Side-chain replacements in a nanobody designed against a trimeric LpxA family protein

The nanobody covered a surface of short strands and adjoining loops on its target, a trimeric LpxA family protein from Gammaproteobacteria. All structures and binding effects described here were predicted, and none was measured. Residues are numbered sequentially along each chain, without an antibody numbering scheme.

Target sequence: MQMPKFFRKSYYYLRAIPKSLFFNFYYLPWRQAIKLPIMVSHRTKFDKLQGKINLTPGTKTAKIRLGFGKVQVADSAYSRFIWSVDKTGVINFPLKAKIGTGSKLFISGELSIGNNCNFTGETSIICRDKISFGEGCLISWQTLFMDTDFHKINNQQGVWQNRDTALVIGEKVWVGARVNILKGVTIGNNSVISAAATVIKSFPEQDNILGGNPAKIVGSMQGKHFVD

Starting nanobody: EVQLLESGGGLVQPGGSLRLSCAASGFWVFVARMSWVRQAPGKGPEWVSGIEEGRDKTYYADSVKGRFTISRDNSKNTLYLQMNSLRAEDTAVYYCARGFSKKSQSRLDYRGQGTLVTVSS

A model of the two together, with the target as the first chain:
């Protein structure tokens, strides 16, 4: 017997209340926390519960939603949101954003998310330096964003060659399913990245359509916009 | 609600300096392209300076290069314009805005009242 969509959604949000109350009062000043601006799914795993959250003024109840929704091909009973923010980690949340079920945040640097970003599910964000998303991005499932290679490559003189380098996604960017975007990349506004692309260099001009591995310009969004 | 509040204007002598501030709420300035624009009395808006989202790459109109510096303080969510070697022609109301006018398709989003800078003896 399948519950109506409205009752299923209410059930998941009601189950999320205890963990969400704990999360808000743990991270936020009490004046912000009482508004319950951040909802976390009841299945959320707190791997590292450290670091700092900043909210912009004017946040409202339940506008920042972590670990909810369905992933097209995933079994939702086993898909969980992982929060791993260590001592040096900072997350700057907007007024409103969604990071869907199965997504994993591993943050020791500074992650900043613009208003109305929608990460549909199973996105991995590995941030050691800085990762930022502009307003209105649509991030499809099973995507990877990392501003680090994890391990050093030094030249013969001992000079670090592959430093962690900021990753910048502009405004109104649509990132397709299974896309990987790596350290030092800047993506311009109103760009689309086709499914399964791997982006290893910057495309800072607006209105690009990117595709392939390694990704290259395969078209233009000039005069166009995606509809969420 | 997105708000931008400009401040720091005033009366200054030619050759003087001022620092303008733009306090933002409702979004993070470092995830947006930000600009300073000025409007002298009886004239249209003139783009002055811009800074890219997520990076410290800056751009300046030719009329202000070498004299003005755009910056931001992410901890205060505030955009700045440091104006040095001020001239009478710099007299204008200064606005901060989201976006760049460097590209003809960019739209500037103004939300504040601006701050008046008057350069005169």
């Amino acid at each position: 017997m399948q519950m109506p969509k409205f009752f299923r959604k209410s059930y998941y949000y009601l189950r999320a209340i205890p963990k969400s109350l704990f999360f808000n009062f743990y991270y936020l000043p009490w004046r912000q926390a009482i508004k319950l601006p951040i909802m976390v799914s009841h299945r959320t795993k707190f791997d590292k519960l450290q670091g700092k959250i900043n909210l912009t003024p004017g946040t409202k109840t339940a506008k920042i939603r972590l670990g909810f929704g369905k992933v097209q091909v995933a079994d939702s009973a086993y898909s969980r949101f992982i929060w791993s923010v260590d001592k040096t980690g900072v997350i700057n949340f907007p007024l409103k954003a969604k990071i869907g079920t199965g997504s994993k945040l591993f943050i020791s640097g500074e992650l900043s998310i613009g208003n109305n970003c929608n990460f549909t599910g199973e996105t991995s964000i590995i941030c050691r330096d800085k990762i930022s998303f502009g307003e209105g991005c649509l991030i499809s499932w099973q995507t990877l964003f990392m501003d680090t290679d994890f391990h050093k490559i030094n030249n013969q003189q001992g000079v670090w060659q592959n430093r962690d380098t900021a990753l910048v996604i502009g405004e109104k960017v649509w990132v397709g399913a299974r896309v990987n975007i790596l350290k030092g990349v800047t993506i311009g506004n109103n760009s689309v990245i086709s499914a399964a692309a791997t982006v290893i260099k910057s495309f800072p001009e607006q209105d690009n359509i990117l595709g392939g591995n390694p990704a290259k310009i395969v078209g233009s969004m000039q005069g166009k916009h995606f509809v969420d | 609600e997105v708000q931008l509040l400009e401040s720091g204007g005033g009366l200054v002598q030619p050759g003087g300096s001022l620092r303008l501030s733009c306090a933002a709420s409702g979004f993070w300035v470092f995830v947006a392209r930000m600009s300073w624009v000025r409007q002298a009395p009886g004239k249209g808006p003139e783009w002055v300076s811009g800074i890219e989202e997520g990076r410290d790459k800056t751009y300046y109109a030719d009329s202000v290069k070498g004299r003005f510096t755009i910056s931001r303080d992410n901890s205060k969510n505030t955009l700045y314009l440091q104006m040095n070697s001020l001239r009478a022609e710099d007299t204008a109301v200064y606005y901060c805005a989201r976006g760049f006018s460097k590209k003809s398709q960019s739209r500037l989003d103004y939300r504040g009242q601006g701050t008046l800078v008057t350069v005169s003896s």

In the initial working design, CDR1 residue Trp28 lay against target Asn54, Leu55, Thr56, Asn92 and Phe93, while its neighbours Phe30 and Val31 met target Ser112. Glu53 of CDR2 rested on target Gly170, and Arg98 of CDR3 formed a salt bridge with target Glu135.

For the first candidate, G26D/A32L, the predicted outcome was a loss of affinity. In CDR1, the Gly26 backbone had hydrogen-bonded to target Asn115, and Ala32 had grazed target Glu171. The candidate could not be placed reliably, leaving the cause unresolved.

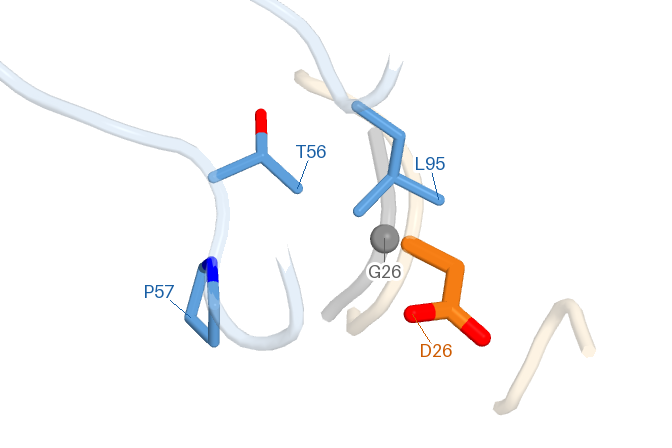
G26D is shown near target Thr56, Pro57 and Leu95, with the old side chain gray, the new one orange and target residues blue. In every panel, a dashed line is a polar contact in that particular model; the text goes by what most predictions agree on, which may be fewer bonds.

The R55K candidate, set against the working design, was a weaker predicted binder. Arg55 of CDR2 had lightly touched target Val168 and Thr186, and lysine gave no dependable binding geometry. Since both are positively charged, arginine's reach or hydrogen-bonding capacity may have mattered.

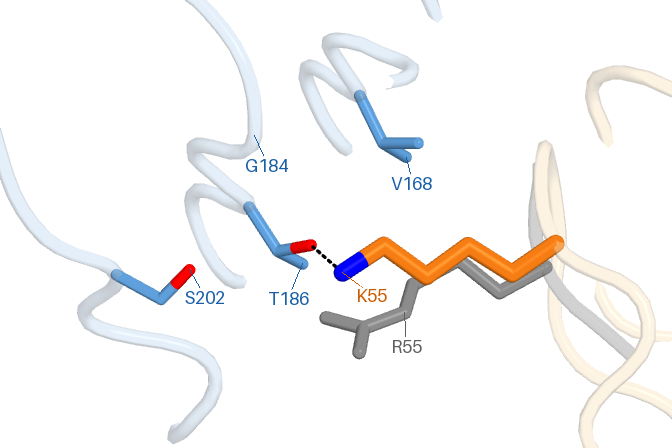
R55K is shown near target Val168, Gly184 and Thr186.

With R107S, predicted binding moved in neither direction, and the replacement was not kept. Neither residue made lasting contact with the target from this CDR3 position.

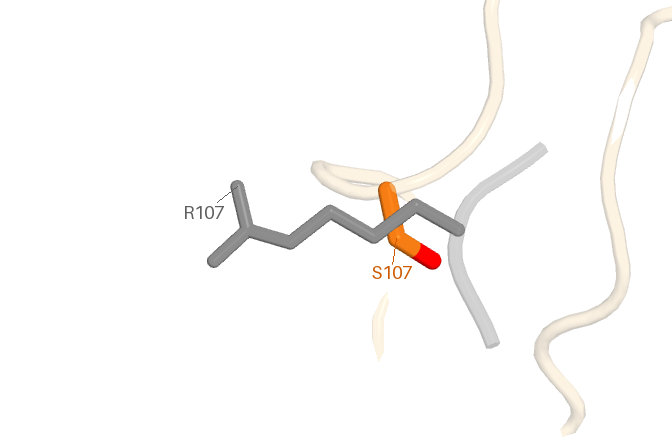
R107S is shown with no target residue close enough to draw.

Relative to the working design, E53Q/F100L greatly strengthened the modelled association and was carried forward. Whereas binder Glu53 had rested on target Gly170, Gln53 hydrogen-bonded to target Asn189. Binder Arg55 also gained hydrogen bonds to the target backbone at Ala166, Gly184 and Val185. CDR3 position 100 had no persistent contact before or after. The contacts pointed to CDR2, although this candidate alone could not separate the replacements.

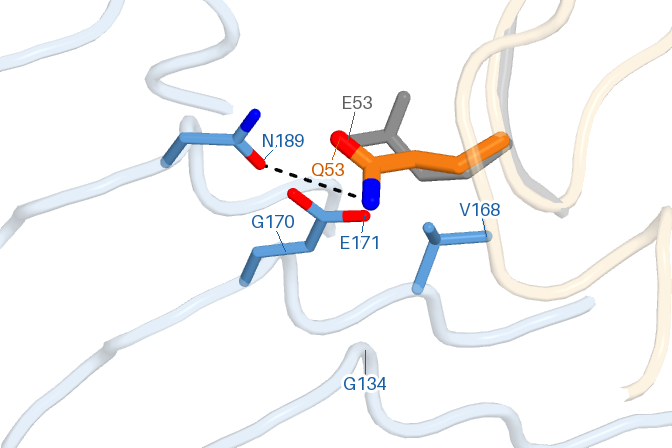
E53Q is shown near target Gly170, Glu171 and Asn189.

Predicted binding by the G26H/F27N candidate trailed far behind that of the working design. Binder His26 leaned on target Leu95 but lacked the backbone hydrogen bonds that Gly26 now made to target Thr56 and Asn115. Binder Asn27 bonded to target Asn115 and Glu135, whereas Phe27 had made only glancing contact. The nanobody shifted, suggesting that the new bonds came at the expense of overall fit.

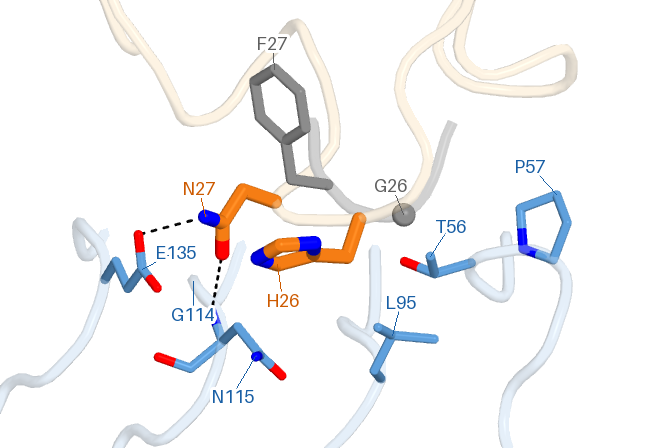
G26H/F27N is shown near target Thr56, Leu95, Asn115 and Glu135.

As far as predicted binding went, the reversion Q53E was strongly detrimental. Glutamate still hydrogen-bonded to target Asn189, but binder Arg55 lost contact with target Ala166 and Val168, and binder Gly26 lost its bond to target Thr56. With binder Leu100 retained, this isolated the importance of glutamine, whose neutral amide may be better tolerated near target Glu171.

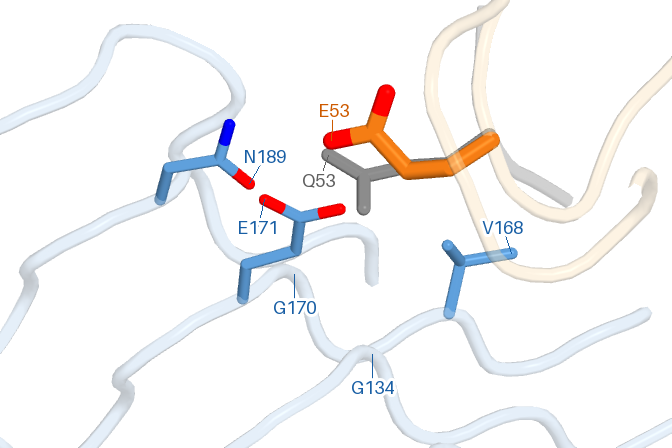
Q53E is shown near target Val168, Glu171 and Asn189.

For V31M, the predicted outcome was a large loss of affinity. Binder Val31 had sat against target Ser112, and methionine yielded no credible complex, perhaps because it was too long for the space.

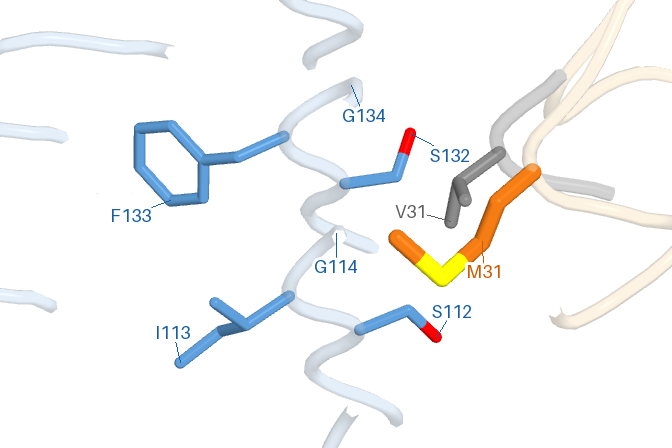
V31M is shown near target Ser112, Gly114 and Ser132.

The V31A candidate was predicted to be an equivalent binder and was not adopted. Alanine only brushed target Ser112, Ser132, Phe133 and Gly134, but binder Gln53 gained contacts with target Ser132, Val168 and Ile169, possibly offsetting the looser packing.

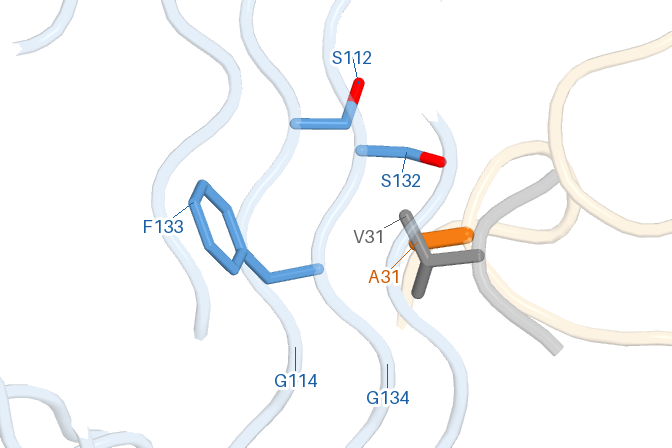
V31A is shown near target Ser112, Ser132 and Phe133.

With V31H, predicted binding moved sharply downward. No reliable arrangement emerged when a ring replaced the valine beside target Ser112. Together with the methionine and alanine results, this suggested a size limit.

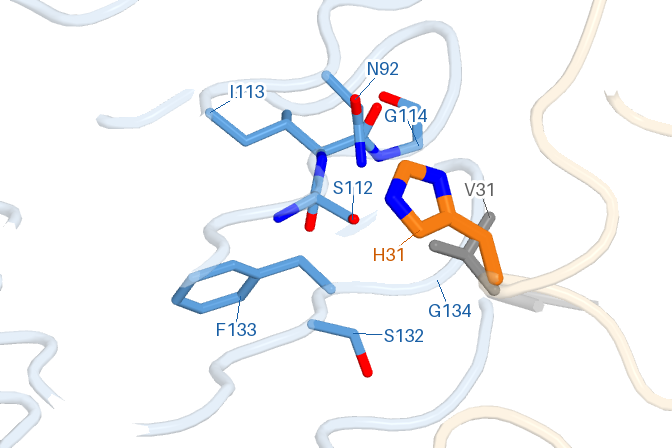
V31H is shown near target Ser112, Ile113 and Gly114.

Relative to the working design, F30N strengthened the computed association and was carried forward. Binder Phe30 had by now only skimmed target Ser112, whereas Asn30 hydrogen-bonded to it. Binder Val31 gained packing against target Ile113 and Gly114, and binder Gln53 bonded to target Ser132. A small amide apparently suited this polar strand and let nearby residues settle closer.

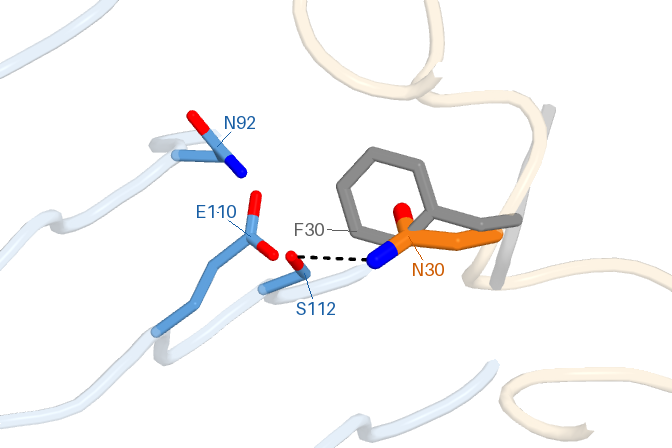
F30N is shown near target Asn92, Glu110 and Ser112.

Predicted binding by the N30F/Q53P candidate fell far short of the working design. Phenylalanine traded the hydrogen bond to target Ser112 for packing against Ser132. Proline, which has no hydrogen-bond donor, gave up glutamine's bonds to target Ser132 and the Ile169 backbone and scarcely reached Val168. Either replacement could have contributed.

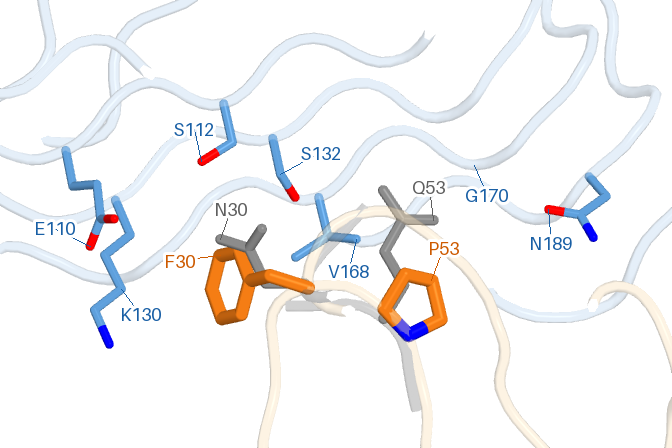
N30F/Q53P is shown near target Ser112, Ser132 and Val168.

For modelled binding, G26S/W28F was detrimental. Binder Ser26 kept the backbone bond to target Asn115 but not to Thr56. Binder Phe28 touched only target Asn92, lacking tryptophan's broad packing and its hydrogen bond to the target Phe93 backbone. New contacts elsewhere, including binder Asn74 with target Glu110, apparently did not compensate.

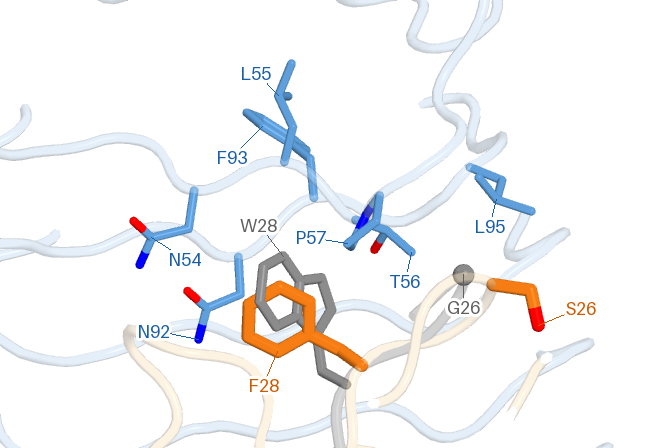
G26S/W28F is shown near target Thr56, Asn92 and Phe93.

For N30D/Q53P, the prediction was a loss of affinity. Binder Asp30 kept the bond to target Ser112 and formed a salt bridge with target Lys130, but approached the like charge of target Glu110. Binder Pro53 rested against target Val168, again without glutamine's hydrogen bonds, so the loss could not be assigned to charge alone.

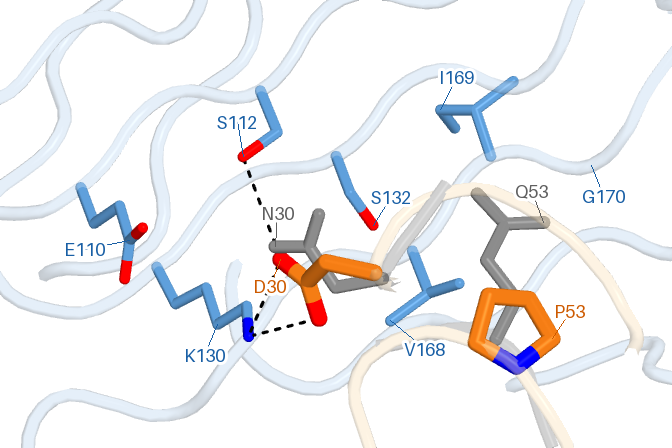
N30D/Q53P is shown near target Glu110, Lys130 and Val168.

The W28H candidate, set against the working design, was an equivalent predicted binder, and tryptophan was retained. Of tryptophan's contacts, histidine kept only target Asn92. New backbone hydrogen bonds, from binder Gly26 to target Pro57 and binder Asn30 to target Ser132, may have made up the difference.

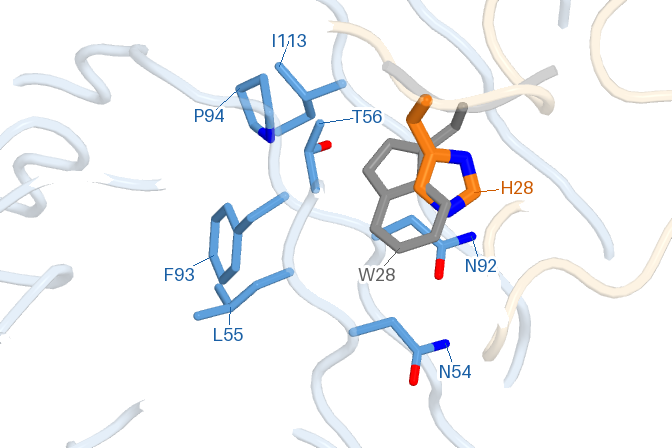
W28H is shown near target Asn54, Asn92 and Phe93.

With F27S/N30H, predicted binding moved downward. Binder Ser27 gained a hydrogen bond to target Glu135, and binder His30 still bonded to target Ser112. However, binder Ser25 left target Pro57, and binder Val31 left target Ile113 and Gly114, suggesting a less snugly seated CDR1.

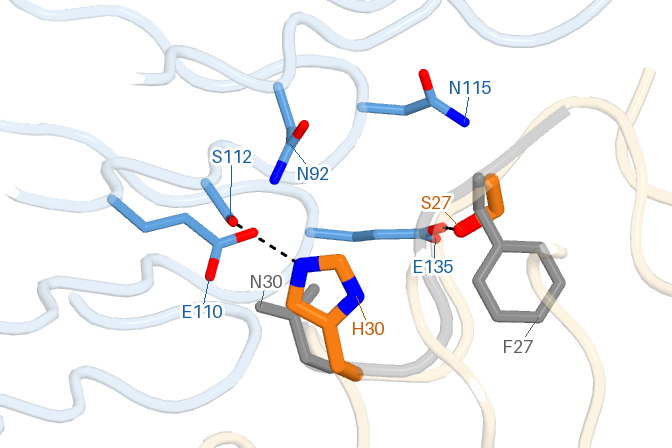
F27S/N30H is shown near target Ser112, Asn115 and Glu135.

Relative to the working design, G26Q/V31N greatly weakened the modelled association. Binder Asn31 added hydrogen bonds to target Ile113, Ser132 and Phe133, while binder Gln26 reached target Leu95 but lost the bond to target Thr56. Binder Asn30 also lost its bond to target Ser112. The new polar contacts may not have repaid this disturbance of the loop.

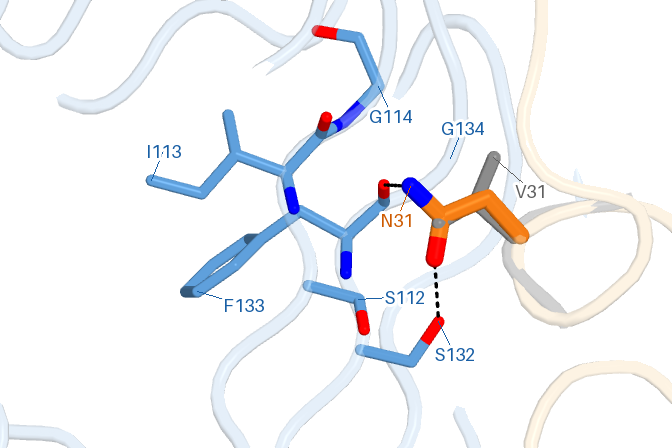
V31N is shown near target Ile113, Ser132 and Phe133.

Predicted binding by the G26M/F27W candidate trailed that of the working design. Binder Trp27, like phenylalanine, only grazed target Thr56 and Asn115. Binder Met26 met target Leu95 but lost the bond to target Thr56, and binder Ser25 left target Pro57. A side chain in place of glycine may again have displaced the loop.

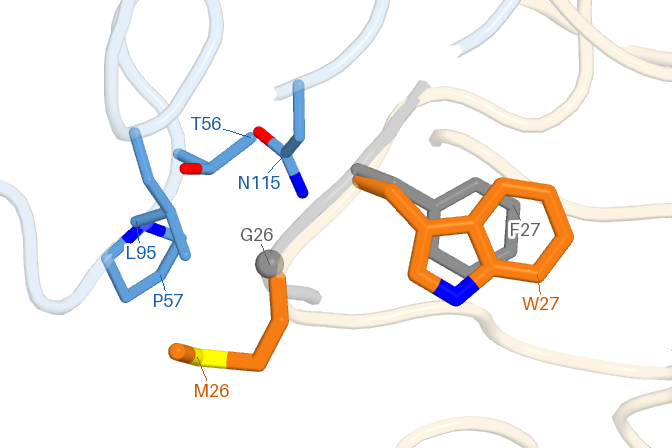
G26M/F27W is shown near target Thr56, Pro57 and Leu95.

The best design overall carried F30N/E53Q/F100L and was predicted to bind far more strongly than the starting nanobody, through a confidently modelled interface.

Final nanobody: EVQLLESGGGLVQPGGSLRLSCAASGFWVNVARMSWVRQAPGKGPEWVSGIEQGRDKTYYADSVKGRFTISRDNSKNTLYLQMNSLRAEDTAVYYCARGLSKKSQSRLDYRGQGTLVTVSS

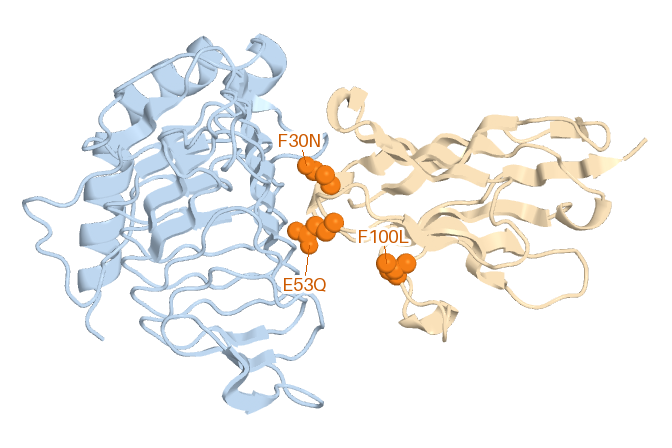
The final complex is shown with the target pale blue, the binder pale orange and side chains differing from the start as orange spheres.

The predictions favored neutral amides at binder positions 30 and 53, with asparagine bonding to target Ser112 and glutamine to target Ser132 and the Ile169 backbone. They also favored a small side chain, valine or alanine, at binder position 31, and arginine at 55, which ultimately bonded to target Thr186 and the nearby loop backbone. Binder Trp28 supplied broad packing, although histidine served about equally, and binder Arg98, never varied, kept its salt bridge with target Glu135.

In the binder, the predictions disfavored bulk at position 31, phenylalanine at 30, negative charge at 53 and lysine at 55. Replacing Gly26 or introducing Pro53 also consistently accompanied weaker predicted binding, though neither was tested alone. Extra hydrogen bonds brought no predicted benefit when CDR1 lost its close fit.